# An Antibody Fv Against a Bacillales Helix-Turn-Helix Regulator

The surface covered by this antibody Fv lay on a helix-turn-helix transcriptional regulator from Bacillales. It comprised a helical stretch rich in charged and polar side chains and a neighbouring aliphatic patch, where another helix ran out into a loop. All structures and binding outcomes described here were computed, and none was measured.

Target sequence: MDNKKPFYKLKGYLAENGIKQRDLAKQIGMSEVSLSQKINRAGSTFTIDEVKKICEVLGISADDFFLTQSFQKWEKKVV

Starting Fv: VH: QITLKESGPTLVKPTQTLTLTCTFSGFPLNKPFLGVSWIRQPPGKALEWLASIYQRDQKRYNPSLKSRLTVTKDTSKNQVVLTMTNMDPVDTATYYCARDISFYFDYWGQGTLVTVSS VL: DIQMTQSPSSLSTSVGDRVTITCRASQDIRDELAWYQQKPGKAPKLLIYDADTLQSGVASRFSGSGSGTDFTFTISSLQPEDVATYFCQQHAKPPLTFGQGTKLEIK

Residues are numbered sequentially along each chain, not by an antibody convention.

In the starting model, light-chain D31, E32 and D50 formed salt bridges with target R22. Target K26 was held by light-chain E32 and H91 and heavy-chain S102 and F103, while heavy-chain R60 hydrogen-bonded to target Q27. Heavy-chain P32 and F33 covered the aliphatic patch of target I19, L24, V57 and L58. Each variant was built on, and compared with, the best design so far, called the baseline.

## 1. Heavy-chain F103D

Applied to this binder, heavy-chain F103D in CDR-H3 was predicted to be detrimental to binding. The phenylalanine had rested against target K26 and Q27, whereas the aspartate variant could not be placed with confidence. A carboxylate might seem a natural partner for lysine, but much of a lysine side chain is hydrocarbon, and covering it with a ring probably mattered more than offering a charge. The starting design remained the baseline.

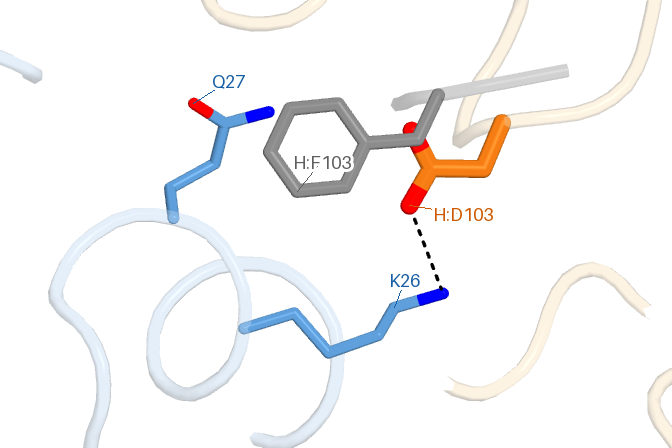
Heavy-chain F103D beside target K26 and Q27, with the old side chain in gray, the new one in orange and target residues in blue. Only one of the repeated predictions is pictured each time, with dashes for its possible hydrogen bonds; the text goes by what most predictions agree on, which may be fewer bonds.

## 2. Heavy-chain S102T

Heavy-chain S102T, also in CDR-H3, was flagged as making little difference to predicted affinity. Threonine kept the backbone hydrogen bond to target K26 and, being larger by a methyl group, added packing against target D23 and K26. Heavy-chain R56 also reached target L58. The extra contact brought no evident advantage, and serine was retained.

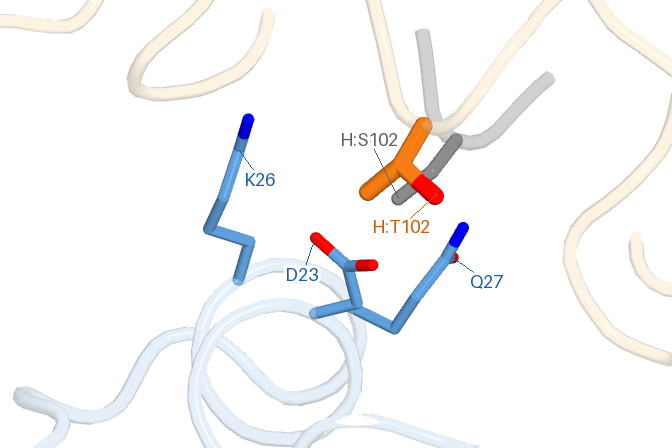
Heavy-chain S102T with target D23, K26 and Q27.

## 3. Light-chain R30Y and E32D

The variant combining light-chain R30Y and E32D in CDR-L1 kept roughly the modelled binding strength of the baseline. The arginine had formed a salt bridge with target E32 but also lay near the positive charge of target R22. Tyrosine made no lasting contact, so an attraction and a repulsion vanished together and may have cancelled. The shorter aspartate at light-chain 32 preserved the salt bridges to target R22 and K26. Neither mutation was carried forward.

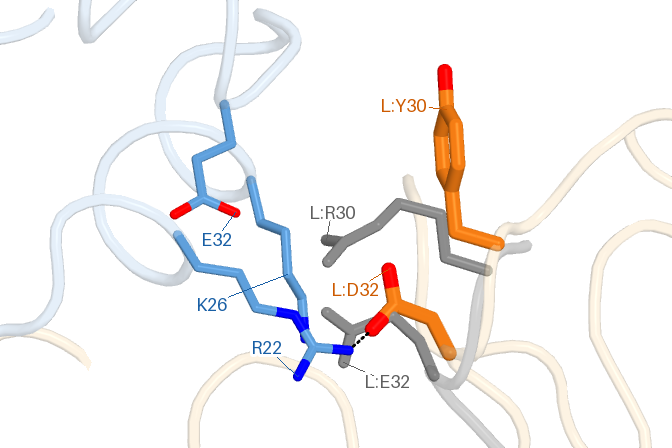
Light-chain R30Y and E32D with target R22, K26 and E32.

## 4. Light-chain R30K

Light-chain R30K was predicted to be neutral for binding. Although lysine conserved the charge, it neither held the salt bridge to target E32 nor stayed near target R22. Taken with the tyrosine variant, this suggested that the position contributed little on balance. The baseline was unchanged.

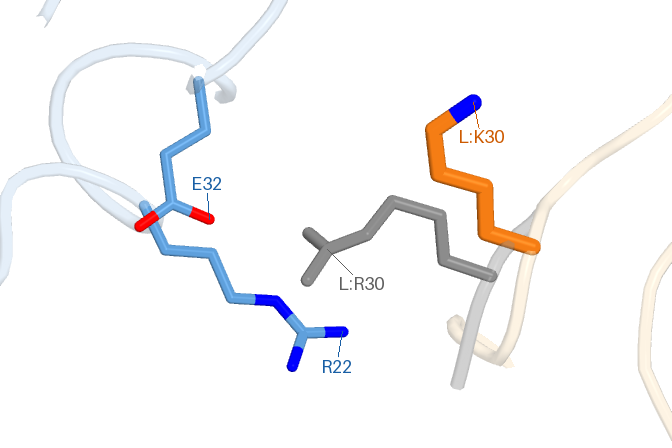
Light-chain R30K with target R22 and E32.

## 5. Heavy-chain R56K

For heavy-chain R56K in CDR-H2, the prediction signalled no real change in affinity. Arginine had lain against target G59, in the loop beyond the aliphatic patch. Lysine touched target L58 as well, and heavy-chain S102 gained a hydrogen bond to target Q27. Neither cation formed a salt bridge here, so one long, flexible side chain apparently served as well as the other. The mutation was set aside.

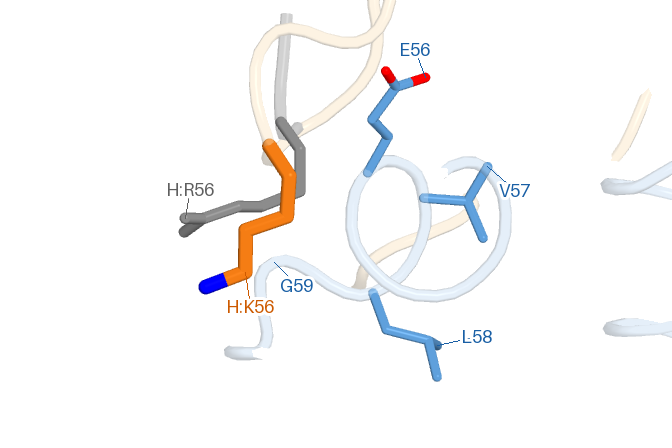
Heavy-chain R56K with target E56, V57, L58 and G59.

## 6. Heavy-chain F33I

With heavy-chain F33I in CDR-H1, the computed interaction was about as strong as the baseline's. Phenylalanine had spanned target I19, D23, L24, Q27, V57 and L58, while isoleucine reached only D23. New packing elsewhere may have compensated, as heavy-chain P32, R60 and S102 met target V57, Q27 and D23, respectively. The ring thus seemed less essential than its broad footprint implied, although isoleucine was not adopted.

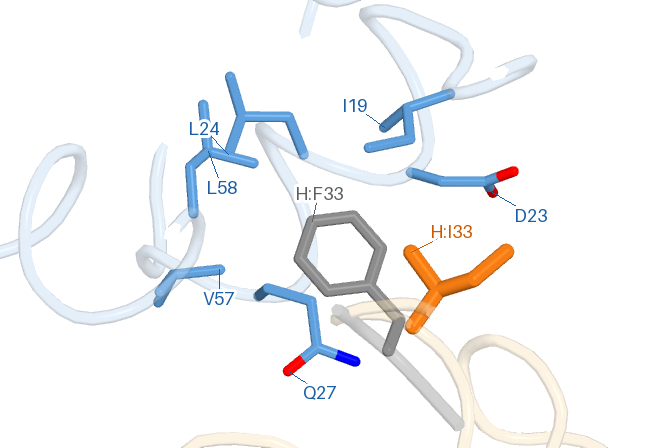
Heavy-chain F33I with target I19, D23, L24, Q27, V57 and L58.

## 7. Heavy-chain F33L

Heavy-chain F33L was predicted to benefit binding. Leucine retained the ring's contacts with target I19, D23 and Q27 and gave up the rest, while heavy-chain R56 gained packing against target L58. Leucine branches farther from the backbone than isoleucine and is smaller than phenylalanine, so it may have reached the patch better than the former and fitted more easily than the latter. This variant became the baseline.

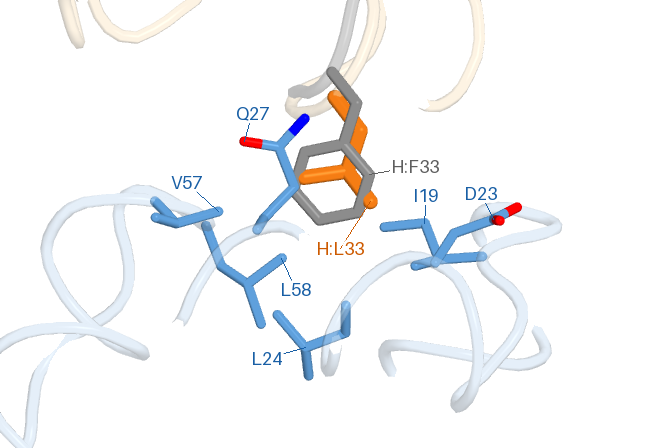
Heavy-chain F33L with target I19, D23, L24, Q27, V57 and L58.

## 8. Heavy-chain F103G and light-chain H91Q

Heavy-chain F103G together with light-chain H91Q in CDR-L3 was flagged for a large loss of predicted affinity. In the baseline, the phenylalanine covered target K26 and Q27, and the histidine hydrogen-bonded to K26 through both backbone and side chain. The variant yielded no reliable bound arrangement. Glycine removes the ring and loosens the loop, a plausible cause given the F103D result, but the effects of the two mutations could not be separated. Both were discarded.

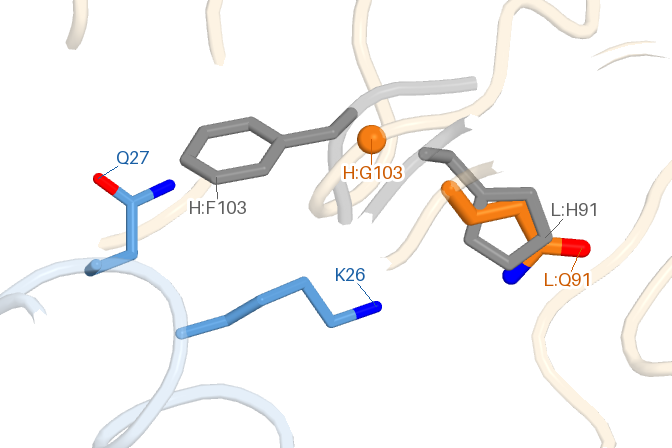
Heavy-chain F103G and light-chain H91Q with target K26 and Q27.

## 9. Heavy-chain R56W

The heavy-chain R56W variant roughly matched the baseline in modelled strength. In that baseline, arginine lay along target V57, L58 and G59. Tryptophan packed against L58 and G59 and hydrogen-bonded to the L58 backbone, as its indole NH allows, but left V57. The gain and loss may have balanced, and the baseline stood.

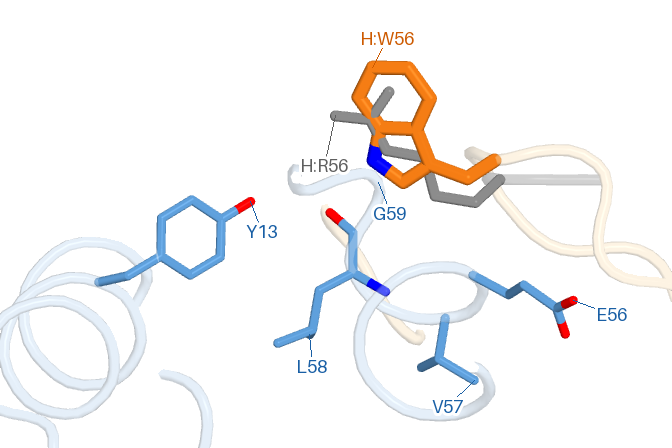
Heavy-chain R56W with target Y13, E56, V57, L58 and G59.

## 10. Light-chain L96A

Light-chain L96A in CDR-L3 was predicted to impair binding. Neither leucine nor alanine had a persistent contact with the target, and heavy-chain Q58 even gained packing against target V57 and a hydrogen bond to its backbone. The contacts therefore did not explain the result. This part of CDR-L3 commonly meets the heavy chain, so the leucine may have supported the binding loops from beneath. It was retained.

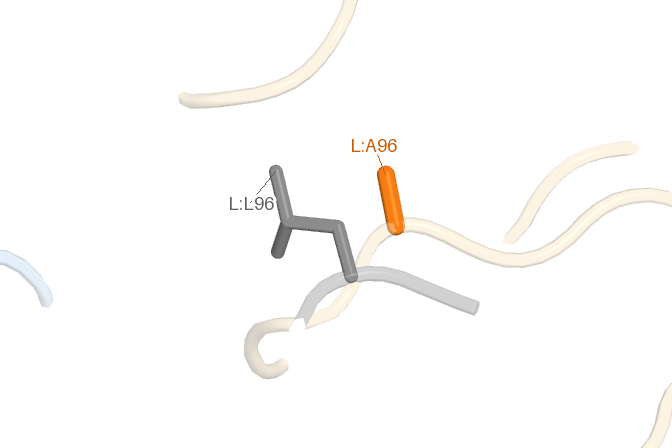
Light-chain L96A, with no target residue near enough to be drawn.

## 11. Heavy-chain R56W and Q58V

Pairing heavy-chain R56W with Q58V in CDR-H2 signalled a gain in predicted affinity. Tryptophan again covered target L58 and G59 and hydrogen-bonded to the L58 backbone. Glutamine had only grazed target Q27 and V57, whereas valine settled against V57.

Because R56W alone had been neutral against the same baseline, adding Q58V made the difference, perhaps by supplying a nonpolar partner for the valine that tryptophan left uncovered. Whether Q58V would have helped alone was not tested. Both mutations entered the baseline.

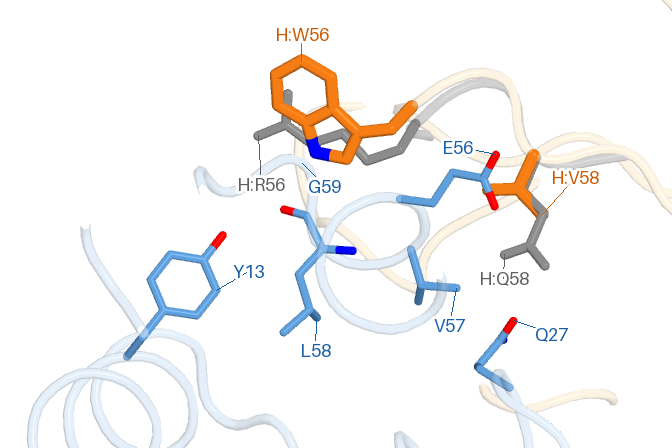
Heavy-chain R56W and Q58V with target Y13, Q27, E56, V57, L58 and G59.

## 12. Heavy-chain R60Y

With heavy-chain R60Y in CDR-H2, the interaction stayed near the computed strength of the new baseline. Like arginine, tyrosine hydrogen-bonded to both the backbone and side chain of target Q27, and it added packing against that residue. Hydrogen bonding therefore seemed more relevant here than positive charge. Arginine stayed in place.

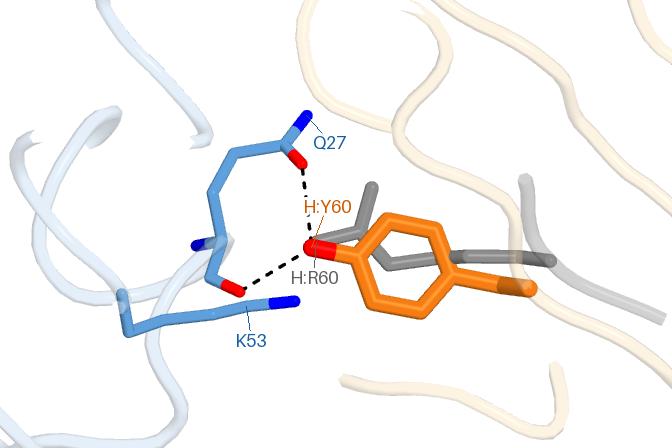
Heavy-chain R60Y with target Q27 and K53.

## 13. Light-chain H91V

Applied to the baseline, light-chain H91V was predicted to weaken binding. Valine preserved the backbone hydrogen bond to target K26 but could not replace the one made by the histidine side chain. Putting a nonpolar group where the lysine had had a polar partner probably cost more than was recovered by new packing between heavy-chain R60 and target Q27. The mutation was rejected.

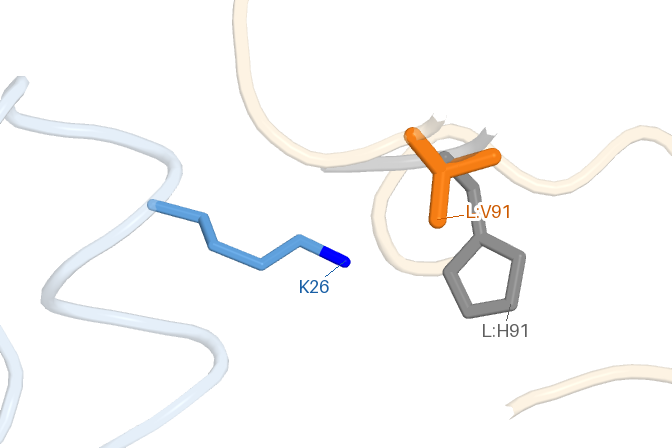
Light-chain H91V with target K26.

## 14. Heavy-chain Q55L

Heavy-chain Q55L in CDR-H2 was flagged for higher predicted affinity. Neither glutamine nor leucine engaged the target consistently, so direct contacts offered no explanation. An influence on the loop carrying heavy-chain W56 and V58 was conceivable but not demonstrated. The variant became the baseline.

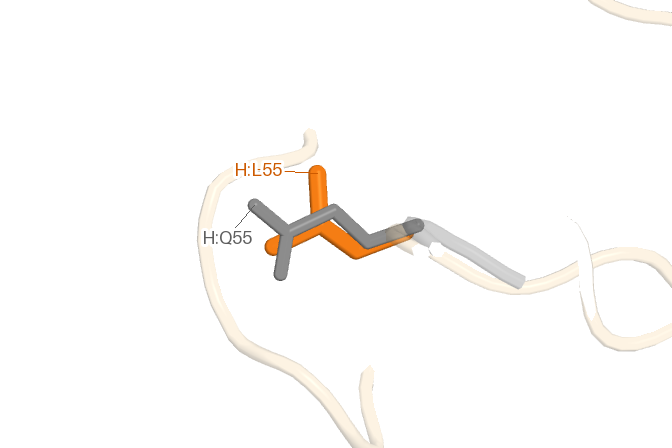
Heavy-chain Q55L, with no target residue close enough to appear.

## 15. Heavy-chain S102M and light-chain H91E

The variant carrying heavy-chain S102M and light-chain H91E lost a great deal of modelled strength against the baseline. In that baseline, the serine hydroxyl hydrogen-bonded to target D23 and K26, and methionine replaced these bonds with packing. Glutamate exchanged the histidine's side-chain hydrogen bond for a salt bridge to target K26. Both positions kept their backbone bonds to the lysine, and heavy-chain V58 gained contact with target E56.

However, light-chain E32 lost its own salt bridge to target K26, so the new ion pair only replaced an existing one. Crowding by methionine, loss of the hydroxyl and repulsion between neighbouring acids could each have contributed, and neither mutation could be blamed alone. Neither was kept.

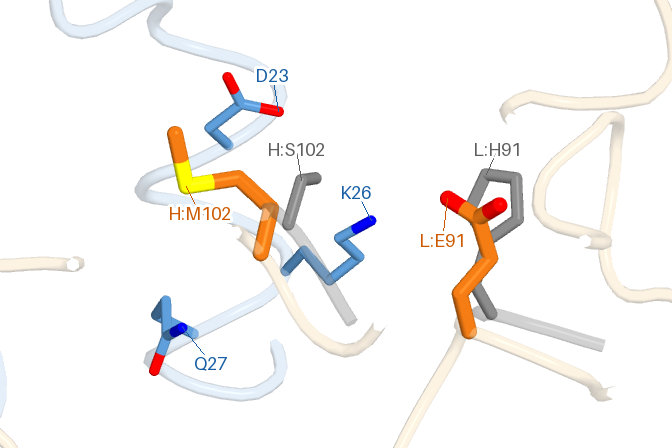
Heavy-chain S102M and light-chain H91E with target D23, K26 and Q27.

## The final design and the target's preferences

The best design overall was variant 14, which carried heavy-chain F33L, Q55L, R56W and Q58V with an unchanged light chain. It was predicted to bind far better than the starting Fv, and its interface was modelled with moderate confidence.

Final Fv: VH: QITLKESGPTLVKPTQTLTLTCTFSGFPLNKPLLGVSWIRQPPGKALEWLASIYLWDVKRYNPSLKSRLTVTKDTSKNQVVLTMTNMDPVDTATYYCARDISFYFDYWGQGTLVTVSS VL: DIQMTQSPSSLSTSVGDRVTITCRASQDIRDELAWYQQKPGKAPKLLIYDADTLQSGVASRFSGSGSGTDFTFTISSLQPEDVATYFCQQHAKPPLTFGQGTKLEIK

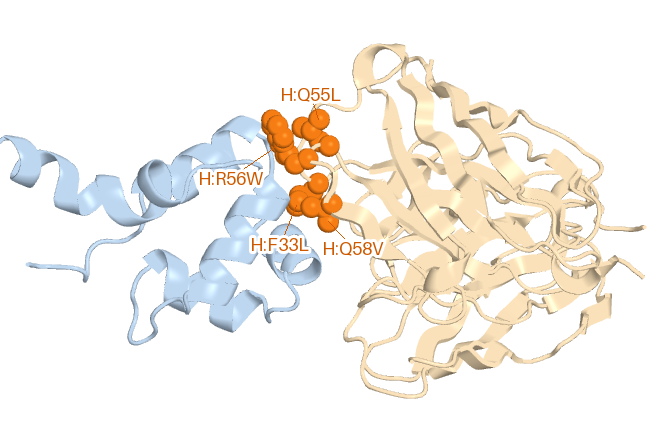
The whole final complex, with the target in pale blue, the binder in pale orange and side chains that differ from the start as orange spheres.

On the polar helix, the predictions favored preserving the surroundings of target K26: an aromatic ring at heavy-chain 103, a small hydroxyl-bearing residue at heavy-chain 102, histidine at light-chain 91 and an acid at light-chain 32. Light-chain D31 and D50 paired with target R22, although they were never varied. Target Q27 accepted either arginine or tyrosine as a hydrogen-bonding partner at heavy-chain 60, and light-chain 30 tolerated change.

Around the aliphatic patch, the predictions favored well-fitted hydrophobic side chains: leucine at heavy-chain 33 beside P32, and tryptophan at heavy-chain 56 combined with valine at 58. Leucine was also preferred at heavy-chain 55 and light-chain 96, away from direct contact. The changes to avoid were removing the heavy-chain 103 ring, trimming light-chain 96 to alanine, making light-chain 91 nonpolar, and introducing bulk and another acid together around target K26.